# An antibody interface with a RelE/StbE family toxin

The surface covered by this antibody Fv lay on a bacterial mRNA interferase toxin of the RelE/StbE family, from a type II toxin-antitoxin system. It was mostly helical, with a strand from the N-terminus alongside, and it mixed aromatic and aliphatic side chains with charged and polar ones. Every structure and binding outcome described here came from computation rather than experiment.

Target sequence: MTASFTLRFRKQYQKLSKHRQAKFDKQLAFLLSNLRHPSLRAKKYDEAQDIWQARVDDDYRFYFKIQGDLYILLSIIPHPK

Starting antibody: VH: QVQLQESGPGLVKPSETLSLTCTVSGFSISDYLWHWVRQAPGKGLEWLGVIIDDEIRNYNTPFTSRLTISVDTSKNQFSLKLSSVTAADTAVYYCARQLFMALDHWGQGTLVTVSS VL: EIVLTQSPDFQSVTPKEKVTITCRASQSVDKLLHWYQQKPDQSPKLLIKHADELESGIPSRFSGSGSGTDFTLTINSLEAEDAATYYCQQNASYPWTFGQGTKLEIK

Structure prediction before any mutation:
């Protein structure tokens, strides 16, 4: 599996604290290894658009599509509690 | 300020195990991804591997049977063990931090010579 | 495994000239290609990440471009301290790989 980042994702990532950036880097490493890794809590978020949600930490989620062996990272934003 | 410092024996005998430690200051080692990279004298950079967690490690293909990367969070260190070394394993060994898929900080490197 | 081939292997350059180094991947790496500078007896230093994003603290005379399989590092006005070996690196898939390096020397 490989990853691609949209411009929107790159901009959102750059605004994060370095601690949260590092946490996302670990989550991405889990995703590239196994979509079903428990730490990700990966699930379908938008069935119509085939958009997935996964966990960064308690406060942040990231969103992606799957195209073959490619994950397309769309956004990384706060999650309502 | 992030500092990475490699340490370990500079000379290792053939067939023995090469053992290195990277000491990290300025950040908790558990917060980042950490890599080992080496460079034989006069040669290019060769990626060795990364430790992601206790369950997931990725090693470069030639090293999968000989390489172990581990973490000691209490000492804020991560380590490299390469078994059954030969002269071909003579190189400068670097530890490096990953951030946003790039290796943004590198240690100073330590030369390890494998010789009888 | 993704092979990265740099060109040229070596170039003797004159200060203030524009220098172009290429990196070609054996298969698409999208924008997951990074450039490092290594001066003699020093550790590598990150210059460009994600093909075209300049790392903080790096002079603006350095720039990167490309996507997919063909990538370029440009030094618009070479300075004497830019004499170094330059490496591209991909992490689109494991194992991570480096190009063989391009050595720049001052004429």

Residues are numbered sequentially along each chain, not by an antibody scheme. The heavy chain covered the target's helical stretch from Q21 to S33, and its CDR-H3 also reached target F5 and Y13. The light chain met target A3, S4 and F5 on the strand, along with R10 and Q14. Each variant was compared with the baseline, the best design up to that point.

## 1. Heavy-chain D31A and light-chain S93L

Heavy-chain D31 in CDR-H1 only grazed target H19 and A22, as light-chain S93 in CDR-L3 did target T2. The variant's predicted affinity for the target was maintained, and the starting design remained the baseline. The alanine brushed target A22 and K26, and the leucine stayed at the edge of T2, suggesting that both positions were peripheral.

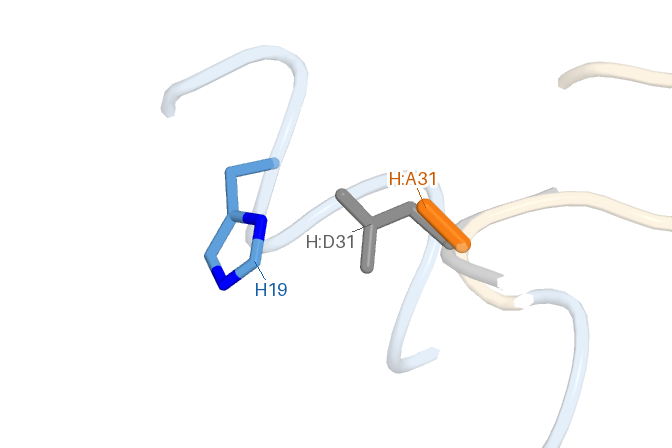
Heavy-chain D31A beside target H19, with the old side chain in gray, the new one in orange and the target residue in blue. These views use one predicted model apiece and draw its polar contacts as dashes; some don't hold up in repeat predictions, and the text doesn't count them.

## 2. Heavy-chain L33H/D53V and light-chain K31E/E53Y

Heavy-chain L33 rested against target D25 and K26, and heavy-chain D53 against F30. Light-chain K31 skimmed target R10, while light-chain E53 formed a salt bridge with R10 and a hydrogen bond to Q14. With these mutations, the complex was predicted to be far less stable, and they were dropped. No reliable binding geometry emerged. Losing a hydrophobic contact and a charge pair may have contributed, but no mutation could be singled out.

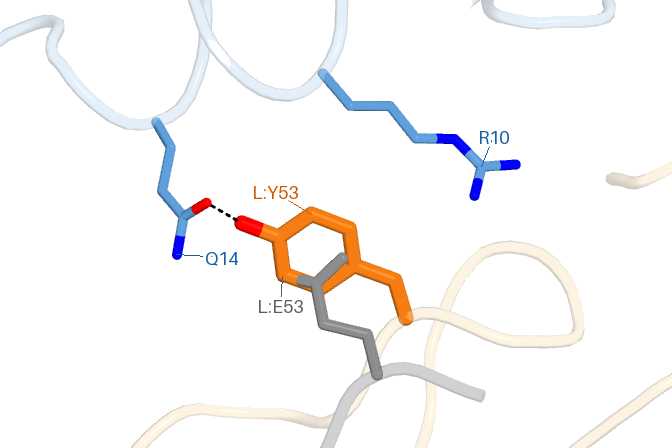
Light-chain E53Y with target R10 and Q14.

## 3. Light-chain H50E

Light-chain H50 in CDR-L2 made only glancing contact with target R10. Modeling suggested that, upon H50E, the binder retained its affinity, so the baseline stood. The glutamate made a salt bridge and a backbone hydrogen bond with R10 and a hydrogen bond to Q14. Other contacts came and went, including the loss of heavy-chain F100's backbone hydrogen bond to target Y13. Since light-chain D52 and E53 already paired with R10, another acid may have had little to add.

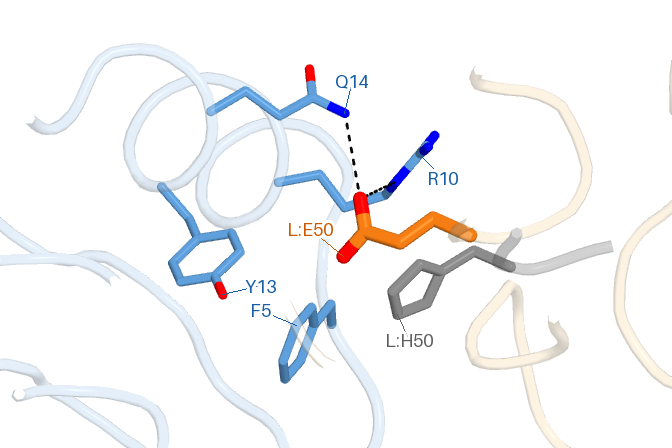
Light-chain H50E among target F5, R10, Y13 and Q14.

## 4. Heavy-chain S30W/L99W

Heavy-chain S30 made a backbone hydrogen bond with target K26, and L99 in CDR-H3 lay against target Q21 and A22. Here is what the pair did to this binder: it sharply lowered predicted affinity, and it was not kept. The antibody could not be placed with confidence. The bulky indole rings may have crowded the helix, although neither was tested alone.

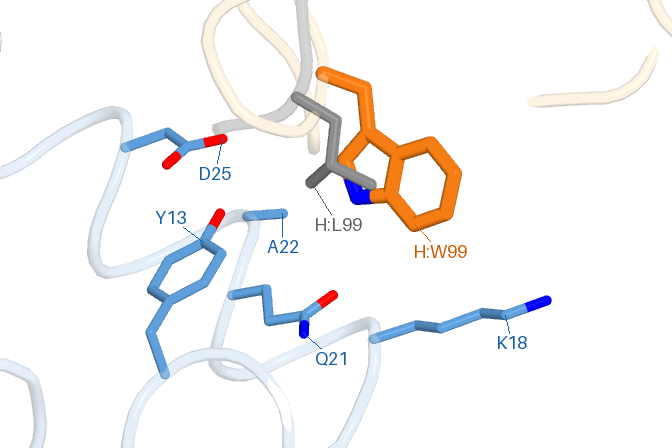
Heavy-chain L99W with target Y13, K18, Q21, A22 and D25.

## 5. Heavy-chain I52E/L99S and light-chain D52W/E53L

Heavy-chain I52 in CDR-H2 covered target A29 and F30, and heavy-chain L99 met Q21 and A22. Light-chain D52 and E53 both formed salt bridges with target R10, and E53 also bonded to Q14. When the binder carried these mutations, its computed affinity fell steeply, and the baseline was unchanged. There was no dependable structure to inspect. Putting a charge on a hydrophobic patch and removing the arginine's acidic partners were both plausible costs.

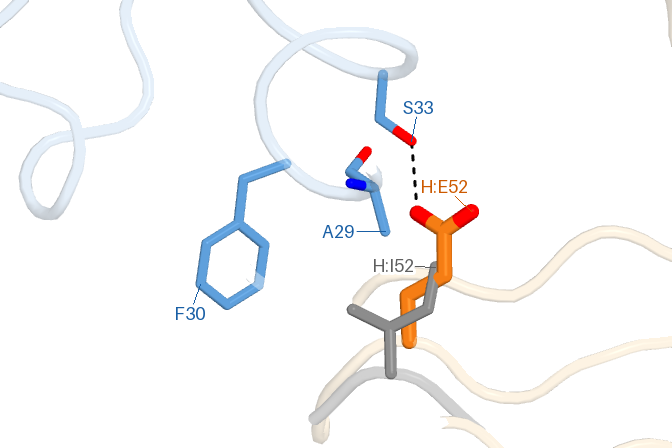
Heavy-chain I52E with target A29, F30 and S33.

## 6. Light-chain A92F

Light-chain A92 in CDR-L3 scarcely reached target M1, T2 and A3. It seemed from the modeling that A92F left affinity about where it was, and it was not adopted. The ring did settle against target T2, but that added contact brought no clear benefit in this background.

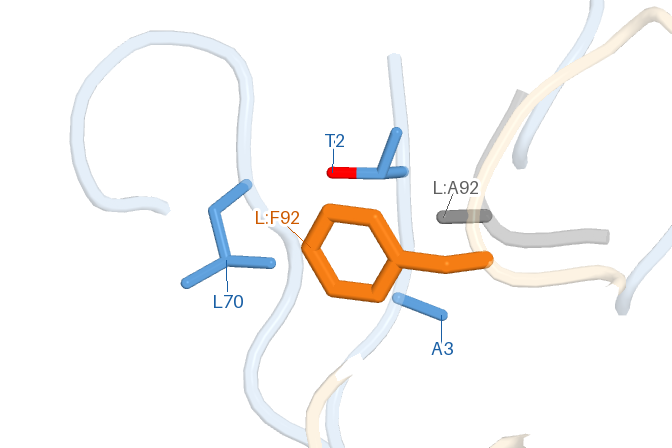
Light-chain A92F near target T2, A3 and L70.

## 7. Light-chain L32S

Light-chain L32 in CDR-L1 leaned on target A3 and F5. The L32S variant's modeled affinity was essentially maintained, and the baseline kept its leucine. Serine only brushed A3, while light-chain E53 gained packing against target R10. The leucine's contact with the strand therefore appeared dispensable here.

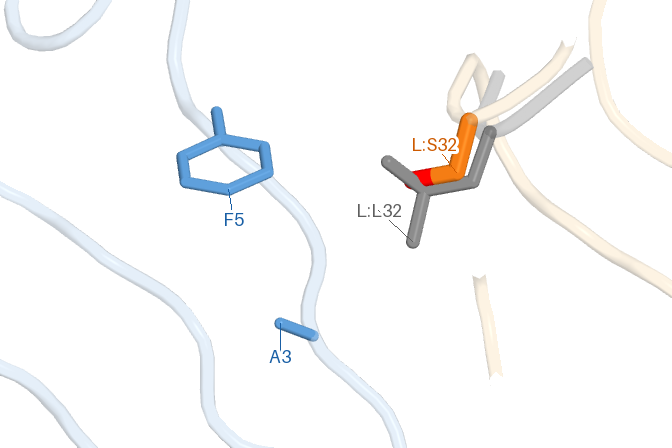
Light-chain L32S with target A3 and F5.

## 8. Heavy-chain L99S

Heavy-chain L99, lying against target Q21 and A22, was now mutated alone. Once the binder acquired L99S, the complex was predicted to be far more stable, and this variant became the baseline.

The serine itself hardly touched target Y13 and D25. Elsewhere, heavy-chain L33 gained packing against target A29 and light-chain A92 gained a backbone hydrogen bond with T2, while heavy-chain F100 lost its own with Y13. A smaller side chain may have let the surrounding loops settle better, but its direct contacts did not explain the gain.

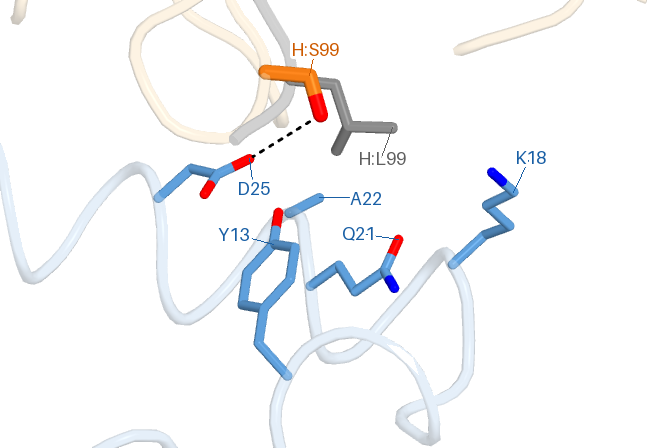
Heavy-chain L99S with target Y13, K18, Q21, A22 and D25.

## 9. Heavy-chain I52L and light-chain D30S/L32A/E53I

In the new baseline, heavy-chain I52 covered target A29 and F30 and made a backbone hydrogen bond with K26. On the light chain, D30 hydrogen-bonded to target S4, L32 touched target F5, and E53 held target R10 and Q14. Modeling suggested that, upon these mutations, the binder lost affinity, so they were set aside.

The antibody shifted on the target. Heavy-chain L52 still covered A29 and F30. Light-chain S30 met target S4 and bonded to the backbone of F5, light-chain A32 barely reached F5, and light-chain I53 lay against Q14 with no salt bridge. Heavy-chain F100 left target F5 and R10 and picked up Q14, a rearrangement that may have contributed to the loss.

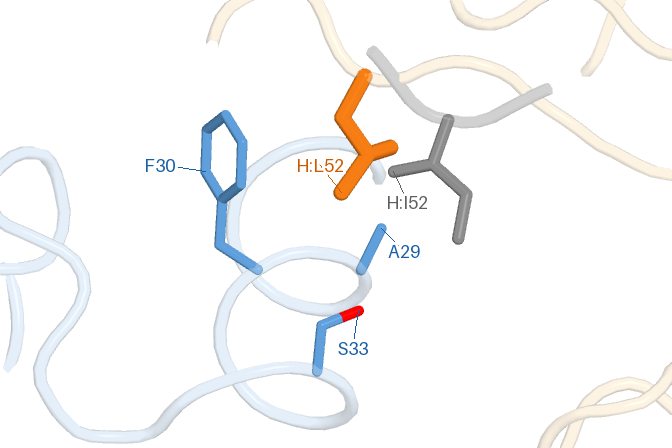
Heavy-chain I52L with target A29, F30 and S33.

## 10. Heavy-chain I52L

This variant changed only heavy-chain I52, the neighbor of target K26, A29 and F30. What I52L did to this binder was lower its predicted affinity, and isoleucine stayed. Leucine kept the A29 contact but lost F30 and the backbone hydrogen bond with K26. The isomers differ in where they branch, so shape probably mattered in this background.

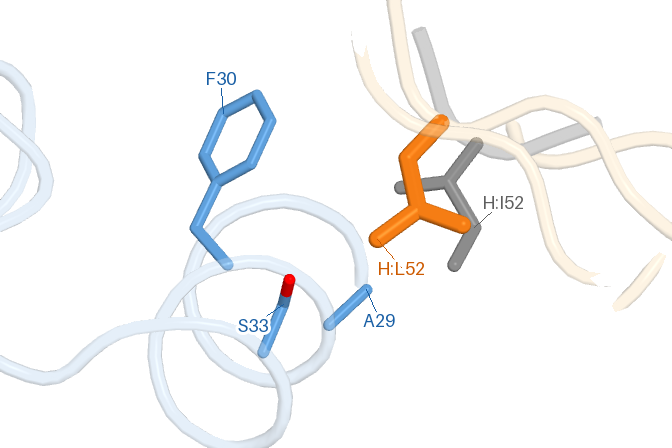
Heavy-chain I52L beside target A29, F30 and S33.

## 11. Heavy-chain L33D and light-chain A92Y

Heavy-chain L33 in CDR-H1 sat against target K26 and A29, and light-chain A92 made a backbone hydrogen bond with target T2. With the binder carrying both mutations, its affinity was expected to fall sharply, and neither was retained. Modeling gave no trustworthy arrangement of the complex. Burying a carboxylate where leucine had packed could be costly, though the tyrosine's share was unknown.

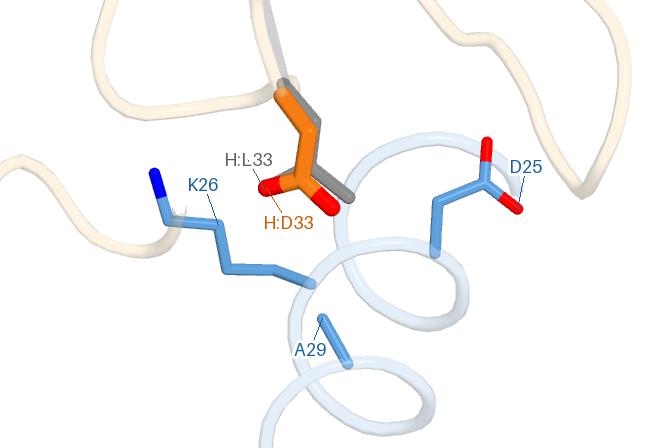
Heavy-chain L33D, laid onto the earlier design's pose, with target D25, K26 and A29.

## 12. Heavy-chain S99L and light-chain E53I/N91S/A92F

Heavy-chain S99 lightly touched target Y13 and D25, and light-chain E53 engaged R10 and Q14. In CDR-L3, N91 grazed target T2 and A92 made a backbone hydrogen bond with it. The combination appeared to leave predicted affinity higher, and it became the baseline.

The restored heavy-chain L99 contacted target K18, Q21 and A22, and heavy-chain F100 regained its backbone hydrogen bond with Y13. Light-chain I53 lay along target R10 and Q14, light-chain F92 reached T2 and L70, and light-chain S91 had no lasting target contact. Because A92F alone had been neutral, the smaller serine next door may have helped the ring fit, but no variant isolated that effect.

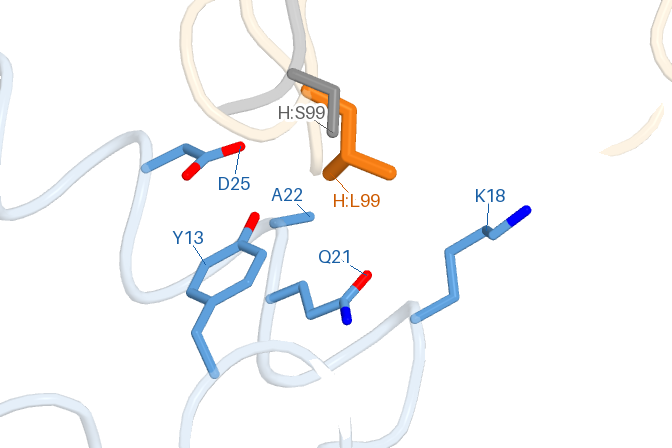
Heavy-chain S99L with target Y13, K18, Q21, A22 and D25.

## 13. Heavy-chain D31H and light-chain I53F

Heavy-chain D31 sat at the fringe of target H19 and A22, while light-chain I53 packed against R10 and Q14. This variant's computed affinity decreased, and it was discarded. The histidine remained as peripheral as the aspartate, whereas the phenylalanine kept Q14 but lost R10. That lost contact was a plausible cause, although the mutations were not separated.

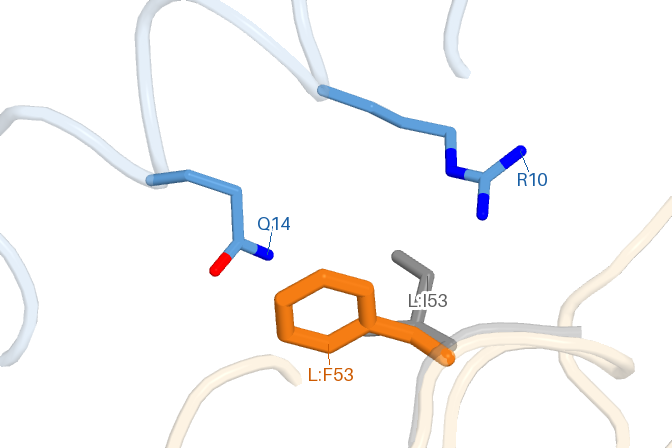
Light-chain I53F with target R10 and Q14.

## 14. Heavy-chain Q98K and light-chain L32I

Heavy-chain Q98 in CDR-H3 just reached target D25, and light-chain L32 rested on F5. With both mutations, the modeled complex was about as stable as before, so the baseline held. Isoleucine preserved the F5 contact, and lysine formed no salt bridge with D25. New contacts elsewhere, including a salt bridge from heavy-chain D53 to target K26, brought no clear advantage.

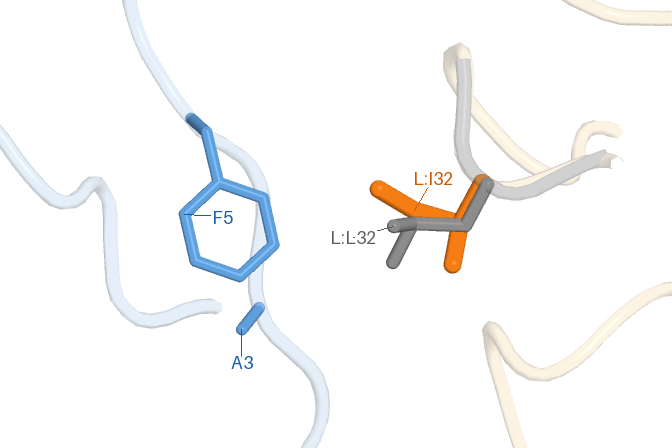
Light-chain L32I with target A3 and F5.

## 15. Heavy-chain L33D

Heavy-chain L33 lay against target D25 and K26 in this baseline. Modeling suggested that, upon L33D alone, the binder lost a great deal of affinity, and leucine was kept. Aspartate only skimmed target D25 and A29, and heavy-chain I52 lost its contact with F30. The likely reasons were lost hydrophobic packing and a negative charge placed near the target's own D25.

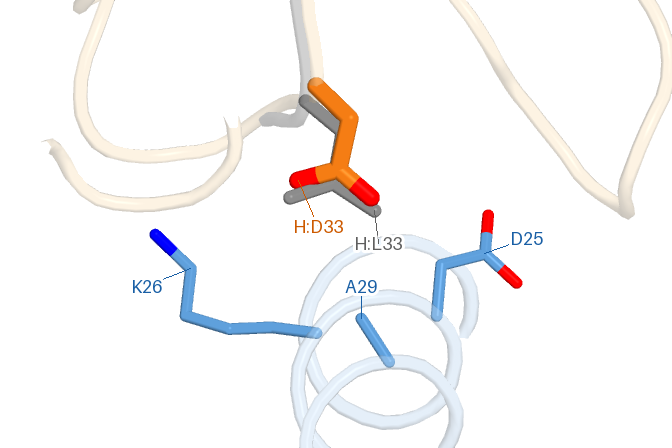
Heavy-chain L33D with target D25, K26 and A29.

## 16. Heavy-chain M101I

Heavy-chain M101 in CDR-H3 spanned target F5 on the strand and L28 on the helix. The effect of M101I was to lower predicted affinity greatly, so methionine stayed. Isoleucine kept F5 but lost L28. Heavy-chain L99 also came away from target Q21 and A22, and heavy-chain F100 from R10, although light-chain H50 gained contact with R10. A shorter, beta-branched side chain probably could not reproduce methionine's flexible reach.

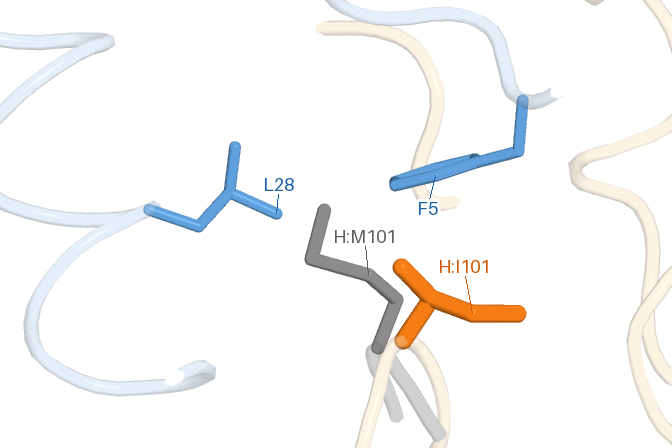
Heavy-chain M101I with target F5 and L28.

## 17. Heavy-chain I52L and light-chain I53E

Heavy-chain I52 covered target A29 and F30, and light-chain I53 lay along R10 and Q14. It seemed that the pair left computed affinity higher, and both mutations were carried forward.

The glutamate restored the salt bridge to R10 and the hydrogen bond to Q14, while the leucine packed against target K26 and F30. Among other rearrangements, heavy-chain F100 reached target F9 and heavy-chain E55 bonded to H37. Since I52L alone had been unfavorable earlier, the charge pair may have driven the gain, or leucine may have fitted this background better.

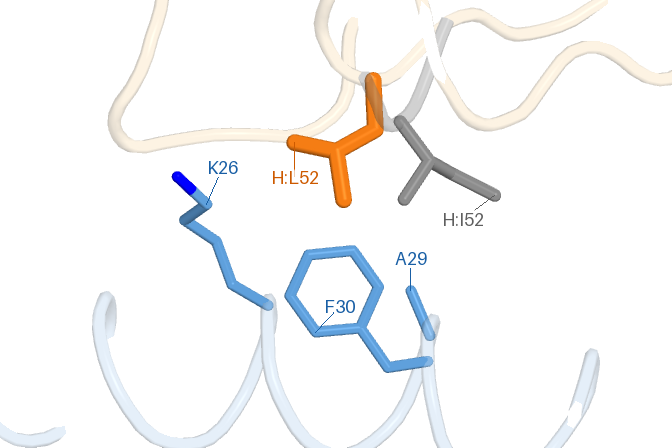
Heavy-chain I52L with target K26, A29 and F30.

## The final design and what the predictions favor

Variant 17 was the best design overall, with predicted binding far better than at the start and a confidently modeled interface. Heavy-chain L99 and light-chain E53 had both been restored, leaving heavy-chain I52L and light-chain N91S/A92F as the net mutations.

Final antibody: VH: QVQLQESGPGLVKPSETLSLTCTVSGFSISDYLWHWVRQAPGKGLEWLGVILDDEIRNYNTPFTSRLTISVDTSKNQFSLKLSSVTAADTAVYYCARQLFMALDHWGQGTLVTVSS VL: EIVLTQSPDFQSVTPKEKVTITCRASQSVDKLLHWYQQKPDQSPKLLIKHADELESGIPSRFSGSGSGTDFTLTINSLEAEDAATYYCQQSFSYPWTFGQGTKLEIK

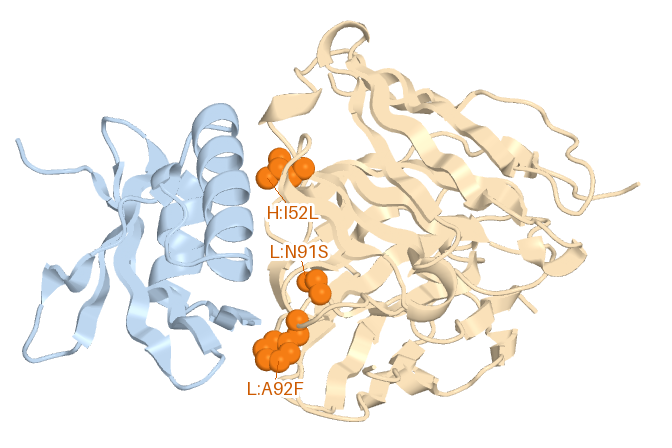
The whole final complex, with the target in pale blue, the binder in pale orange and the side chains that differ from the start as orange spheres.

The predictions favored a hydrophobic center, most clearly a long, flexible methionine at heavy-chain 101 for target F5 and L28, and leucine at heavy-chain 33 against the helix. Heavy-chain F100 lay among target F5, F9, R10 and Y13, though it was never mutated. Heavy-chain 52 suited an aliphatic residue near target F30, with isoleucine preferred to leucine in the only isolated comparison.

Around that center, the predictions favored acidic light-chain D52 and E53 facing target R10, although isoleucine at 53 appeared in one improved combination. Light-chain F92, which reached target T2 and L70, was favored only in a combination that included S91. Heavy-chain 99 accommodated serine or leucine, with serine far ahead when compared directly, and light-chain 32 tolerated both serine and isoleucine.

The clearest mutations to avoid were aspartate at heavy-chain 33 and isoleucine at heavy-chain 101. Less certainly, because they were tested only in combinations, the predictions also disfavored glutamate at heavy-chain 52, tryptophans at heavy-chain 30 and 99, and aromatic rings at light-chain 52 or 53.